The binder covers a patch of a bacterial isochorismatase hydrolase built from loops and the helices beside them. A loop near the target's N terminus offers an aromatic ring and backbone groups available for hydrogen bonding. Around it lie acidic side chains, other loops and a charged stretch of the C-terminal helix. The binder, an 86-residue helical miniprotein, meets this surface with its second and third helices.

Target sequence: MDLNKTALILIDLQKESDFGVQGVEQVVENAKSLIHECRSHNLPIIYTRQINRSDGAGLSIGEPLKEDGTPVFYSTDTEDYKVFDELTPHEEDIVVDKHRWSAFYDTSLDLYLRNLGIEHVIIGGLVTDGCLMTSVFDAYFRDYQVNLVKDICATTNTGAHMSSMLIMANWVYNLKVYDTQELIKKLNGEEHRVWEATEPDSLQFTPDNLKETFEKLSK

Starting binder sequence: GIEALRREFRAIIARAREILNAGLPPDEQEAESEAARIRAGKALMLFKLYEDDADEDLRALVKEVKRLKEELWREVQRNDERRRRQ

All structures and binding effects described here are computed estimates, and none has been tested by experiment. Every substitution is in the binder, and each variant is made from and compared with the current lead, initially the starting design.

## Variant 1: positions 34 and 48

Changing Glu34 to Arg and Lys48 to Ile probably leaves the binder holding the target far less tightly. In the lead, Glu34 hydrogen-bonds to the side chain and backbone of target Thr158. Lys48 forms salt bridges with target Glu16 and Asp80, lies against Phe19 and Val72, and hydrogen-bonds to the Val72 backbone.

The variant has no reliable modeled placement, so its contacts are unknown. Arginine cannot accept hydrogen bonds as a carboxylate does, and isoleucine cannot pair with acids, so either change could be responsible.

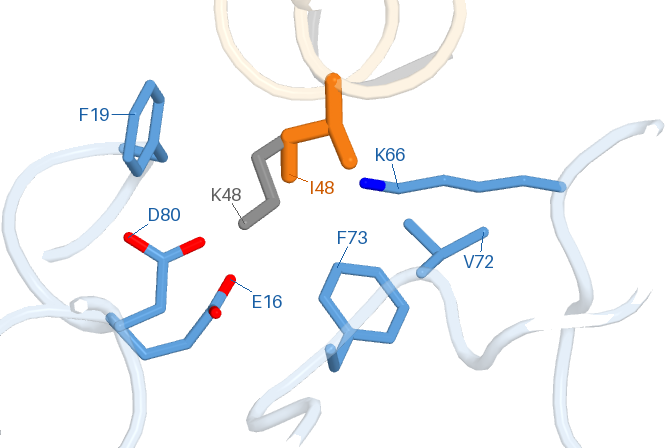
Lys48 to Ile, overlaid on the earlier design's pose near target Glu16, Phe19 and Asp80, with the old side chain gray, the new one orange and target residues blue. In every panel, a dashed line is a polar contact in that particular model; the discussion ignores those that don't recur across predictions.

## Variant 2: positions 38, 48 and 70

Against the target, the form combining Ile38 to Asn, Lys48 to His and Glu70 to Tyr is predicted to perform far worse than the current lead. Ile38 only grazes target Asn157, whereas Glu70 hydrogen-bonds to the target backbone at Gly23 and Val24.

Again, no dependable pose emerges. Histidine is shorter than lysine and mostly uncharged, and tyrosine replaces the Glu70 carboxylate with a bulky ring. Polar contacts may therefore suffer on both helices.

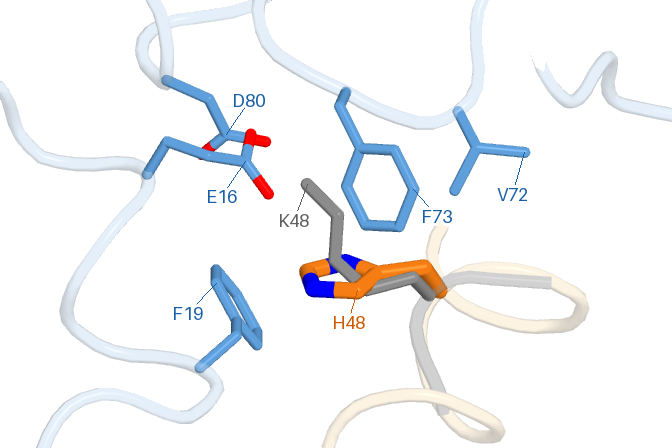
Lys48 to His, overlaid on the earlier design's pose beside target Glu16, Phe19 and Asp80.

## Variant 3: positions 37, 73 and 75

With Arg37 to Met, Trp73 to Tyr and Glu75 to Gln, the predicted bond with the target is stronger than in the current lead. Met37 gives up arginine's hydrogen bond to target Gln22 but still rests against that residue. Tyr73 covers target Gln22, Gly23 and Gln26, as tryptophan did. Position 75 makes no lasting contact in either form.

A neutral chain and a smaller ring may fit better around target Gln22, though the contacts do not show which change helps. All three substitutions are carried forward.

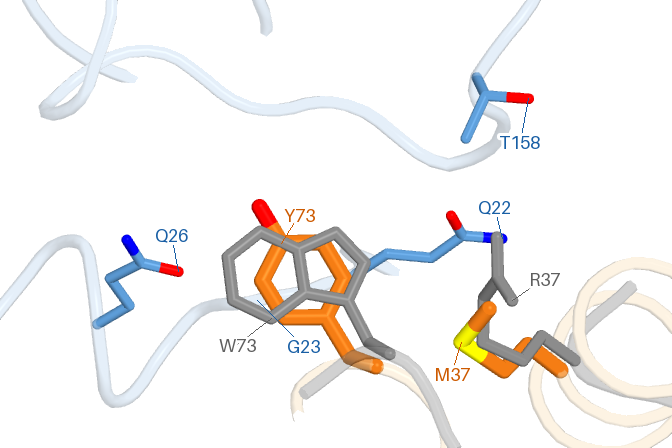
Trp73 to Tyr and Arg37 to Met, with target Gln22, Gly23, Gln26 and Thr158.

## Variant 4: positions 30 and 52

The variant with Glu30 to Met and Asp52 to Tyr is expected to be a weaker binder than the current lead. Glu30 forms a salt bridge with target Lys211, which methionine merely brushes. Tyr52 removes a negative charge from beside target Asp68 but makes only glancing contact with Glu67. The lost ion pair plausibly outweighs any relief from repulsion.

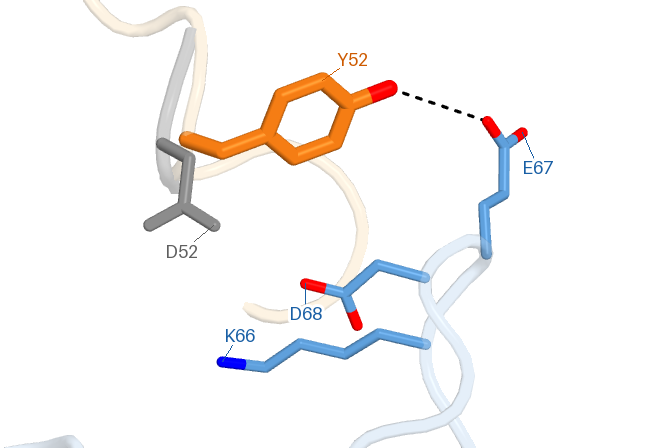
Asp52 to Tyr, near target Lys66, Glu67 and Asp68.

## Variant 5: position 51

Modeling indicates that Glu51 to Arg strengthens the interface. Glu51, on the second helix, sits close to the like charge of target Asp80, and arginine turns that encounter into a salt bridge. Further bridges appear between binder Lys66 and target Asp18 and between binder Arg74 and target Glu29, while binder Lys48 loses its packing against target Val72.

Because this substitution is made alone, it can take the credit, and replacing repulsion with attraction is the likely reason. Arg51 joins the lead.

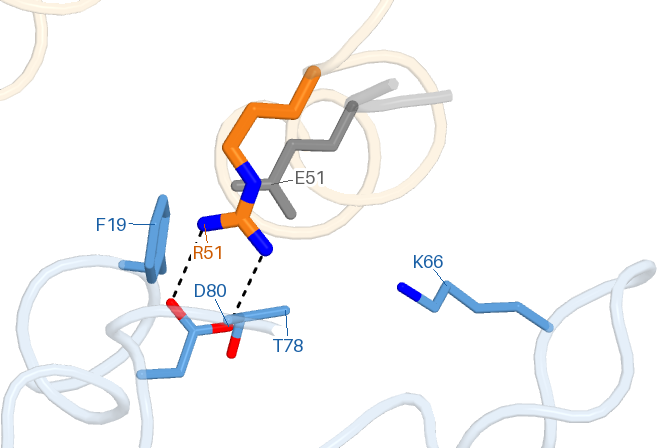
Glu51 to Arg, with target Phe19, Thr78 and Asp80.

## Variant 6: positions 30, 48 and 70

With Glu30 to Gln, Lys48 to Tyr and Glu70 to Leu, the modeled grip on the target loosens sharply. The charges that paired with target Lys211, Glu16 and Asp80 are removed. Leucine also cannot supply the hydrogen bonds that Glu70 makes in this lead to the target backbone at Glu25 and Gln26. The variant finds no trustworthy pose, and the damage cannot be traced to one site.

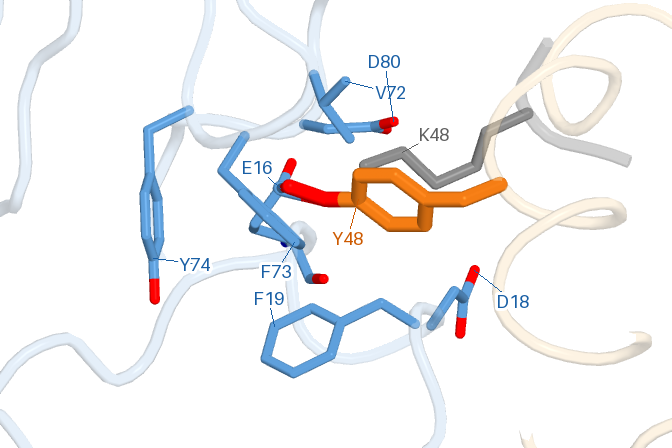
Lys48 to Tyr, among target residues including Glu16, Phe19, Val72 and Asp80.

## Variant 7: positions 30 and 38

Changing Glu30 to Lys and Ile38 to Ala probably leaves the binder much more loosely attached. Lys30 still lies against target Lys211, but now sets one positive charge beside another. Ile38 rests on target Asn157 in this lead, whereas the smaller alanine only skims Gln22.

Binder Glu34 also loses hydrogen bonds to target Gln22 and the Thr158 backbone, and binder Lys66 loses its bridge to target Asp18. Repulsion and lost packing may together unsettle the wider interface.

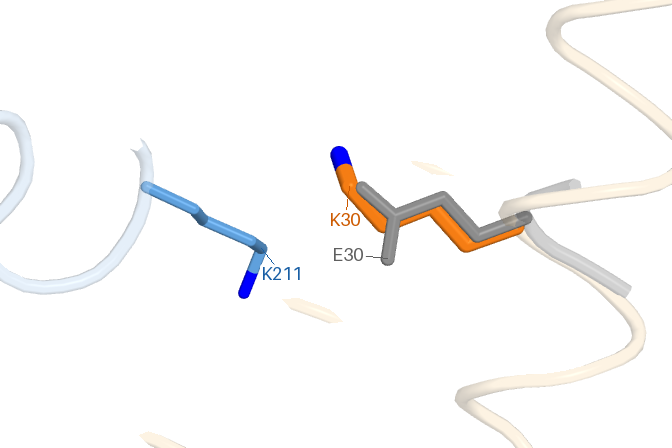
Glu30 to Lys, beside target Lys211.

## Variant 8: position 82

Against the target, the Arg82 to Ala form is predicted to perform about on a par with the current lead. Neither side chain, near the end of the third helix, keeps contact with the target, which fits the small effect. The lead retains arginine.

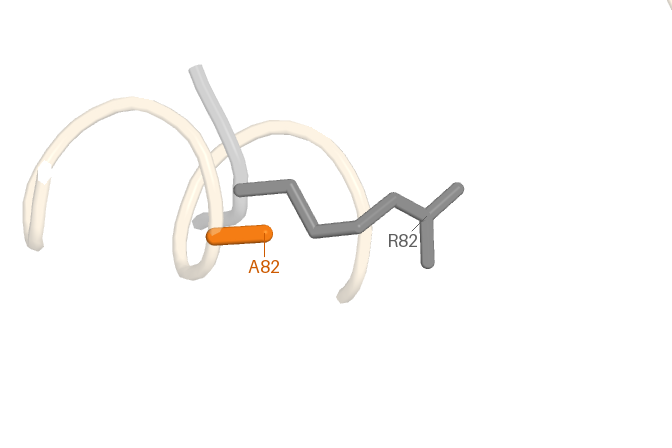
Arg82 to Ala, with no target residue near enough to be drawn.

## Variant 9: positions 29 and 73

In the variant with Gln29 to Phe and Tyr73 to Phe, the computed bond with the target is stronger than in the current lead. Position 29 has no persistent target contact before or after. Binder Phe73 covers the same target residues as tyrosine: Gln22, Gly23 and Gln26.

The hydroxyl thus seems dispensable, and glycine's lack of a side chain may let a flat ring approach the backbone closely. The unchanged contacts do not explain the gain, however. Both substitutions enter the lead.

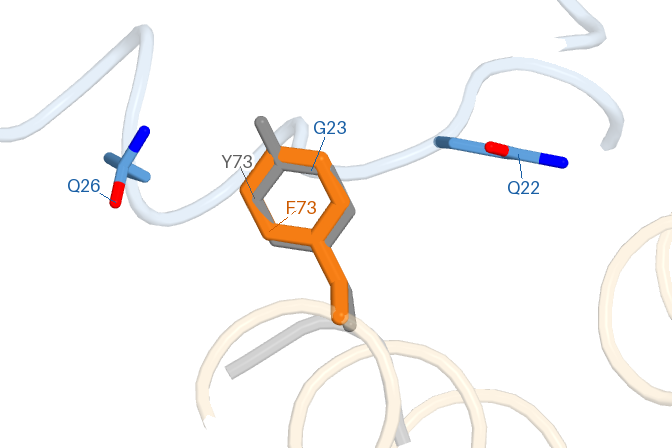
Tyr73 to Phe, against target Gln22, Gly23 and Gln26.

## Variant 10: positions 44, 48 and 51

Built from the current lead, the variant with Leu44 to Trp, Lys48 to Arg and Arg51 to Val is predicted to be by far the weaker binder. Trp44 still meets target Phe19. Arg48 keeps the bridges to target Glu16 and Asp80 but packs against Val72 instead of Phe19. Val51 cannot pair with target Asp80.

Binder Phe47 also leaves target Phe19, while binder Val62 and Lys66 move against it, and binder Lys69 and Glu70 lose hydrogen bonds to the target backbone. Larger side chains may disturb the fit around the ring, compounding the loss of Arg51.

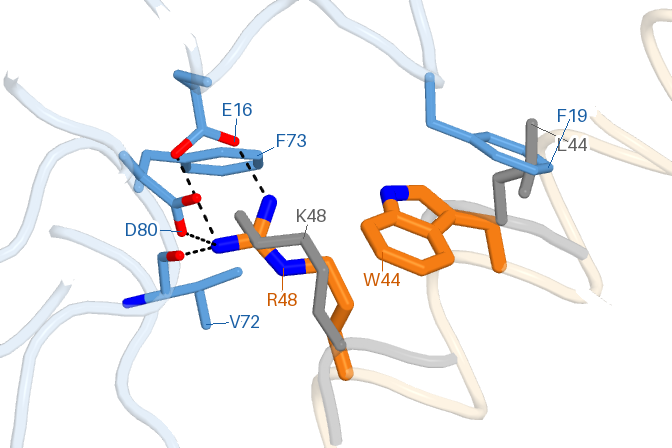
Lys48 to Arg and Leu44 to Trp, with target Glu16, Phe19, Val72 and Asp80.

## Variant 11: positions 30 and 73

According to the model, Glu30 to Pro with Phe73 to Tyr weakens the interface. Proline forfeits the salt bridge to target Lys211 and may strain the second helix. Tyr73 keeps the ring's usual partners, although binder Lys69 loses its hydrogen bond to the backbone of target Phe19. Position 30 is the more obvious suspect, but the restored hydroxyl may contribute.

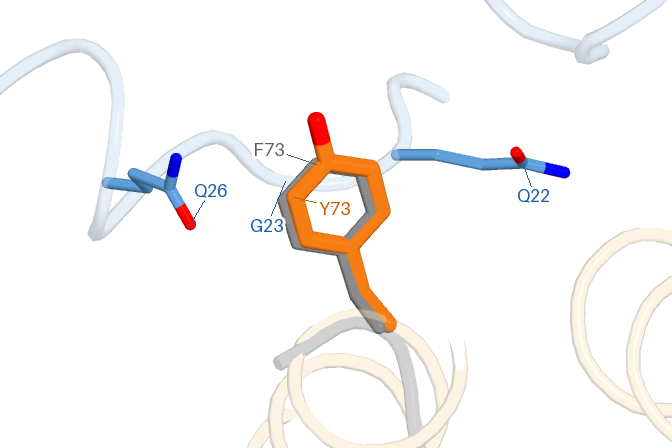
Phe73 to Tyr, beside target Gln22, Gly23 and Gln26.

## Variant 12: position 51

The predicted grip of the Arg51 to Leu variant loosens. The bridge to target Asp80 disappears, and leucine finds no regular partner. Since leucine also suits a helix and carries no repelling charge, the result suggests that arginine's attraction is useful in itself.

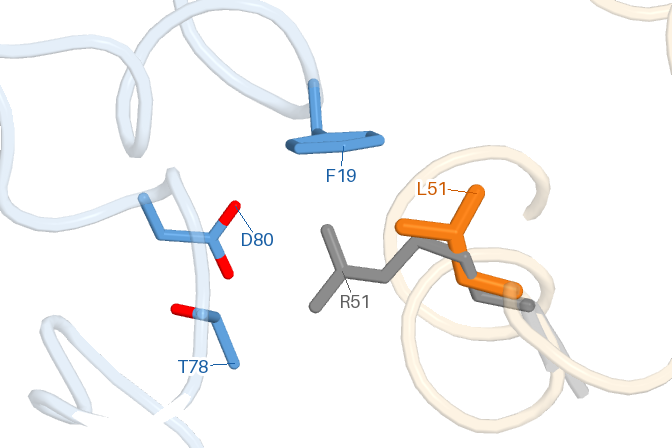
Arg51 to Leu, near target Phe19, Thr78 and Asp80.

## Variant 13: positions 48 and 69

Changing Lys48 to Pro and Lys69 to His probably leaves the binder holding the target less tightly. Pro48 still touches target Phe19 but loses the bridges to Glu16 and Asp80 and the hydrogen bond to Val72. His69 leans on target Gln22 in place of lysine's hydrogen bonds to the Phe19 and Val21 backbone. Packing alone appears to be a poor substitute for these long, charged donors, and proline may also distort the helix.

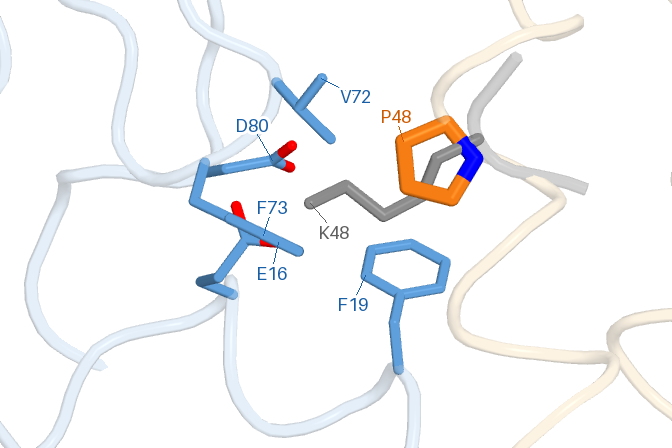
Lys48 to Pro, with target Glu16, Phe19, Val72 and Asp80.

## Variant 14: position 51

The Arg51 to Asn form is expected to perform worse against the target than the current lead. Asparagine, short and neutral, makes no sustained contact where arginine reached target Asp80. Binder Lys66 gains packing on target Phe19 and binder Arg74 a bridge to target Glu25, apparently without compensating. Polarity alone seems insufficient here.

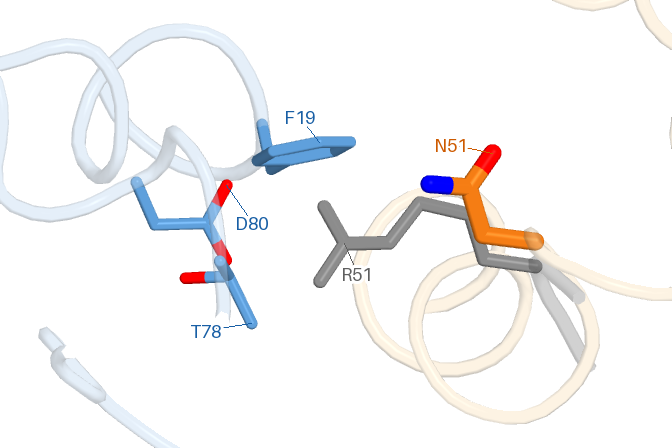
Arg51 to Asn, near target Phe19, Thr78 and Asp80.

## Variant 15: position 51

In the Arg51 to Glu variant, the modeled bond with the target is weaker than in the current lead. This reversal puts a negative charge back beside target Asp80. Binder Lys48 regains its packing on target Val72, and the added contacts of variant 14 recur, yet the design still falls behind. The result supports charge pairing as the explanation for variant 5.

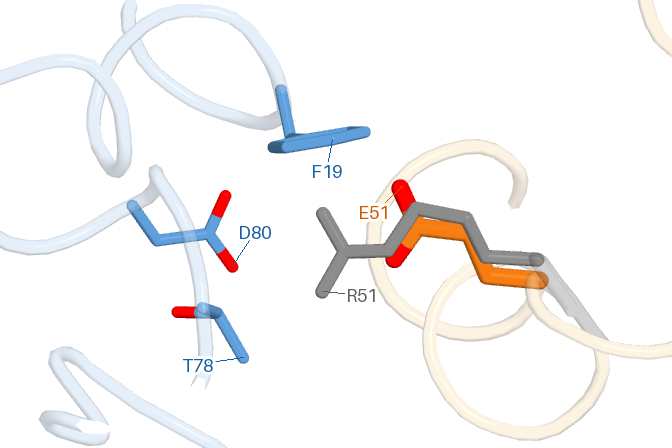
Arg51 to Glu, with target Phe19, Thr78 and Asp80.

## Variant 16: positions 30, 34 and 77

The variant with Glu30 to Arg, Glu34 to Phe and Gln77 to Arg is predicted to be a much weaker binder than the current lead. Arg30 confronts the like charge of target Lys211. Phe34 lies against target Thr158 without glutamate's hydrogen bonds. Arg77 gains a hydrogen bond to target Gln26, which glutamine scarcely reached, but binder Lys66 loses its bridge to target Asp18, and binder Lys69 and Glu70 each lose a backbone partner. The new bond seems too little to offset replacing both glutamates.

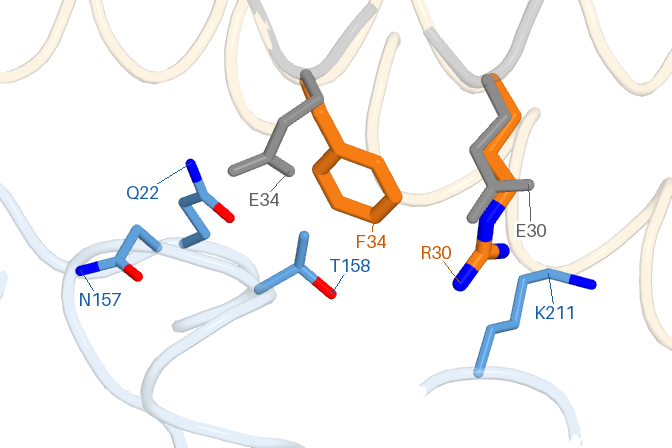
Glu34 to Phe and Glu30 to Arg, with target Gln22, Asn157, Thr158 and Lys211.

## What the target asks of a binder

The best design overall is variant 9, which carries Gln29 to Phe, Arg37 to Met, Glu51 to Arg, Trp73 to Phe and Glu75 to Gln. It is predicted to bind far better than the starting design, with a confidently modeled interface.

Final binder sequence: GIEALRREFRAIIARAREILNAGLPPDEFEAESEAAMIRAGKALMLFKLYRDDADEDLRALVKEVKRLKEELFRQVQRNDERRRRQ

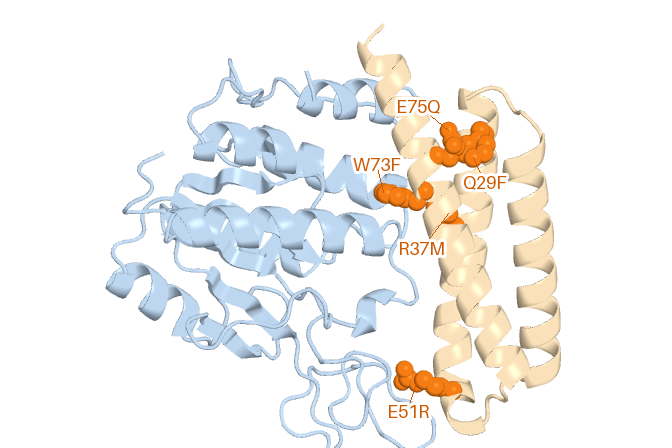
The final complex, with the target pale blue, the binder pale orange and side chains that differ from the start shown as orange spheres.

The predictions favor long, positive side chains facing target Glu16 and Asp80, supplied by binder Lys48 and Arg51. Position 51 has the clearest evidence, since Leu, Asn and Glu each fall short of Arg when tested alone. Farther along the second helix's contact face, the preference reverses: Glu30 pairs with target Lys211, and Glu34 hydrogen-bonds to target Thr158. Every variant replacing binder residue 30, 34 or 48 fares worse, though always with accompanying substitutions.

Between these charged sites, the favored design places Leu44 and Phe47 against target Phe19, Met37 against target Gln22, Ile38 against target Asn157 and a phenylalanine at position 73 over target Gly23. Binder Lys69 and Glu70 hydrogen-bond to the target backbone nearby, and binder Lys66 and Arg74 pair with target Asp18 and Glu29.

The predictions argue against a positive charge facing target Lys211, an acid at binder position 51, and exchanging the polar anchors for side chains that can only pack. More tentatively, they discourage added bulk around target Phe19.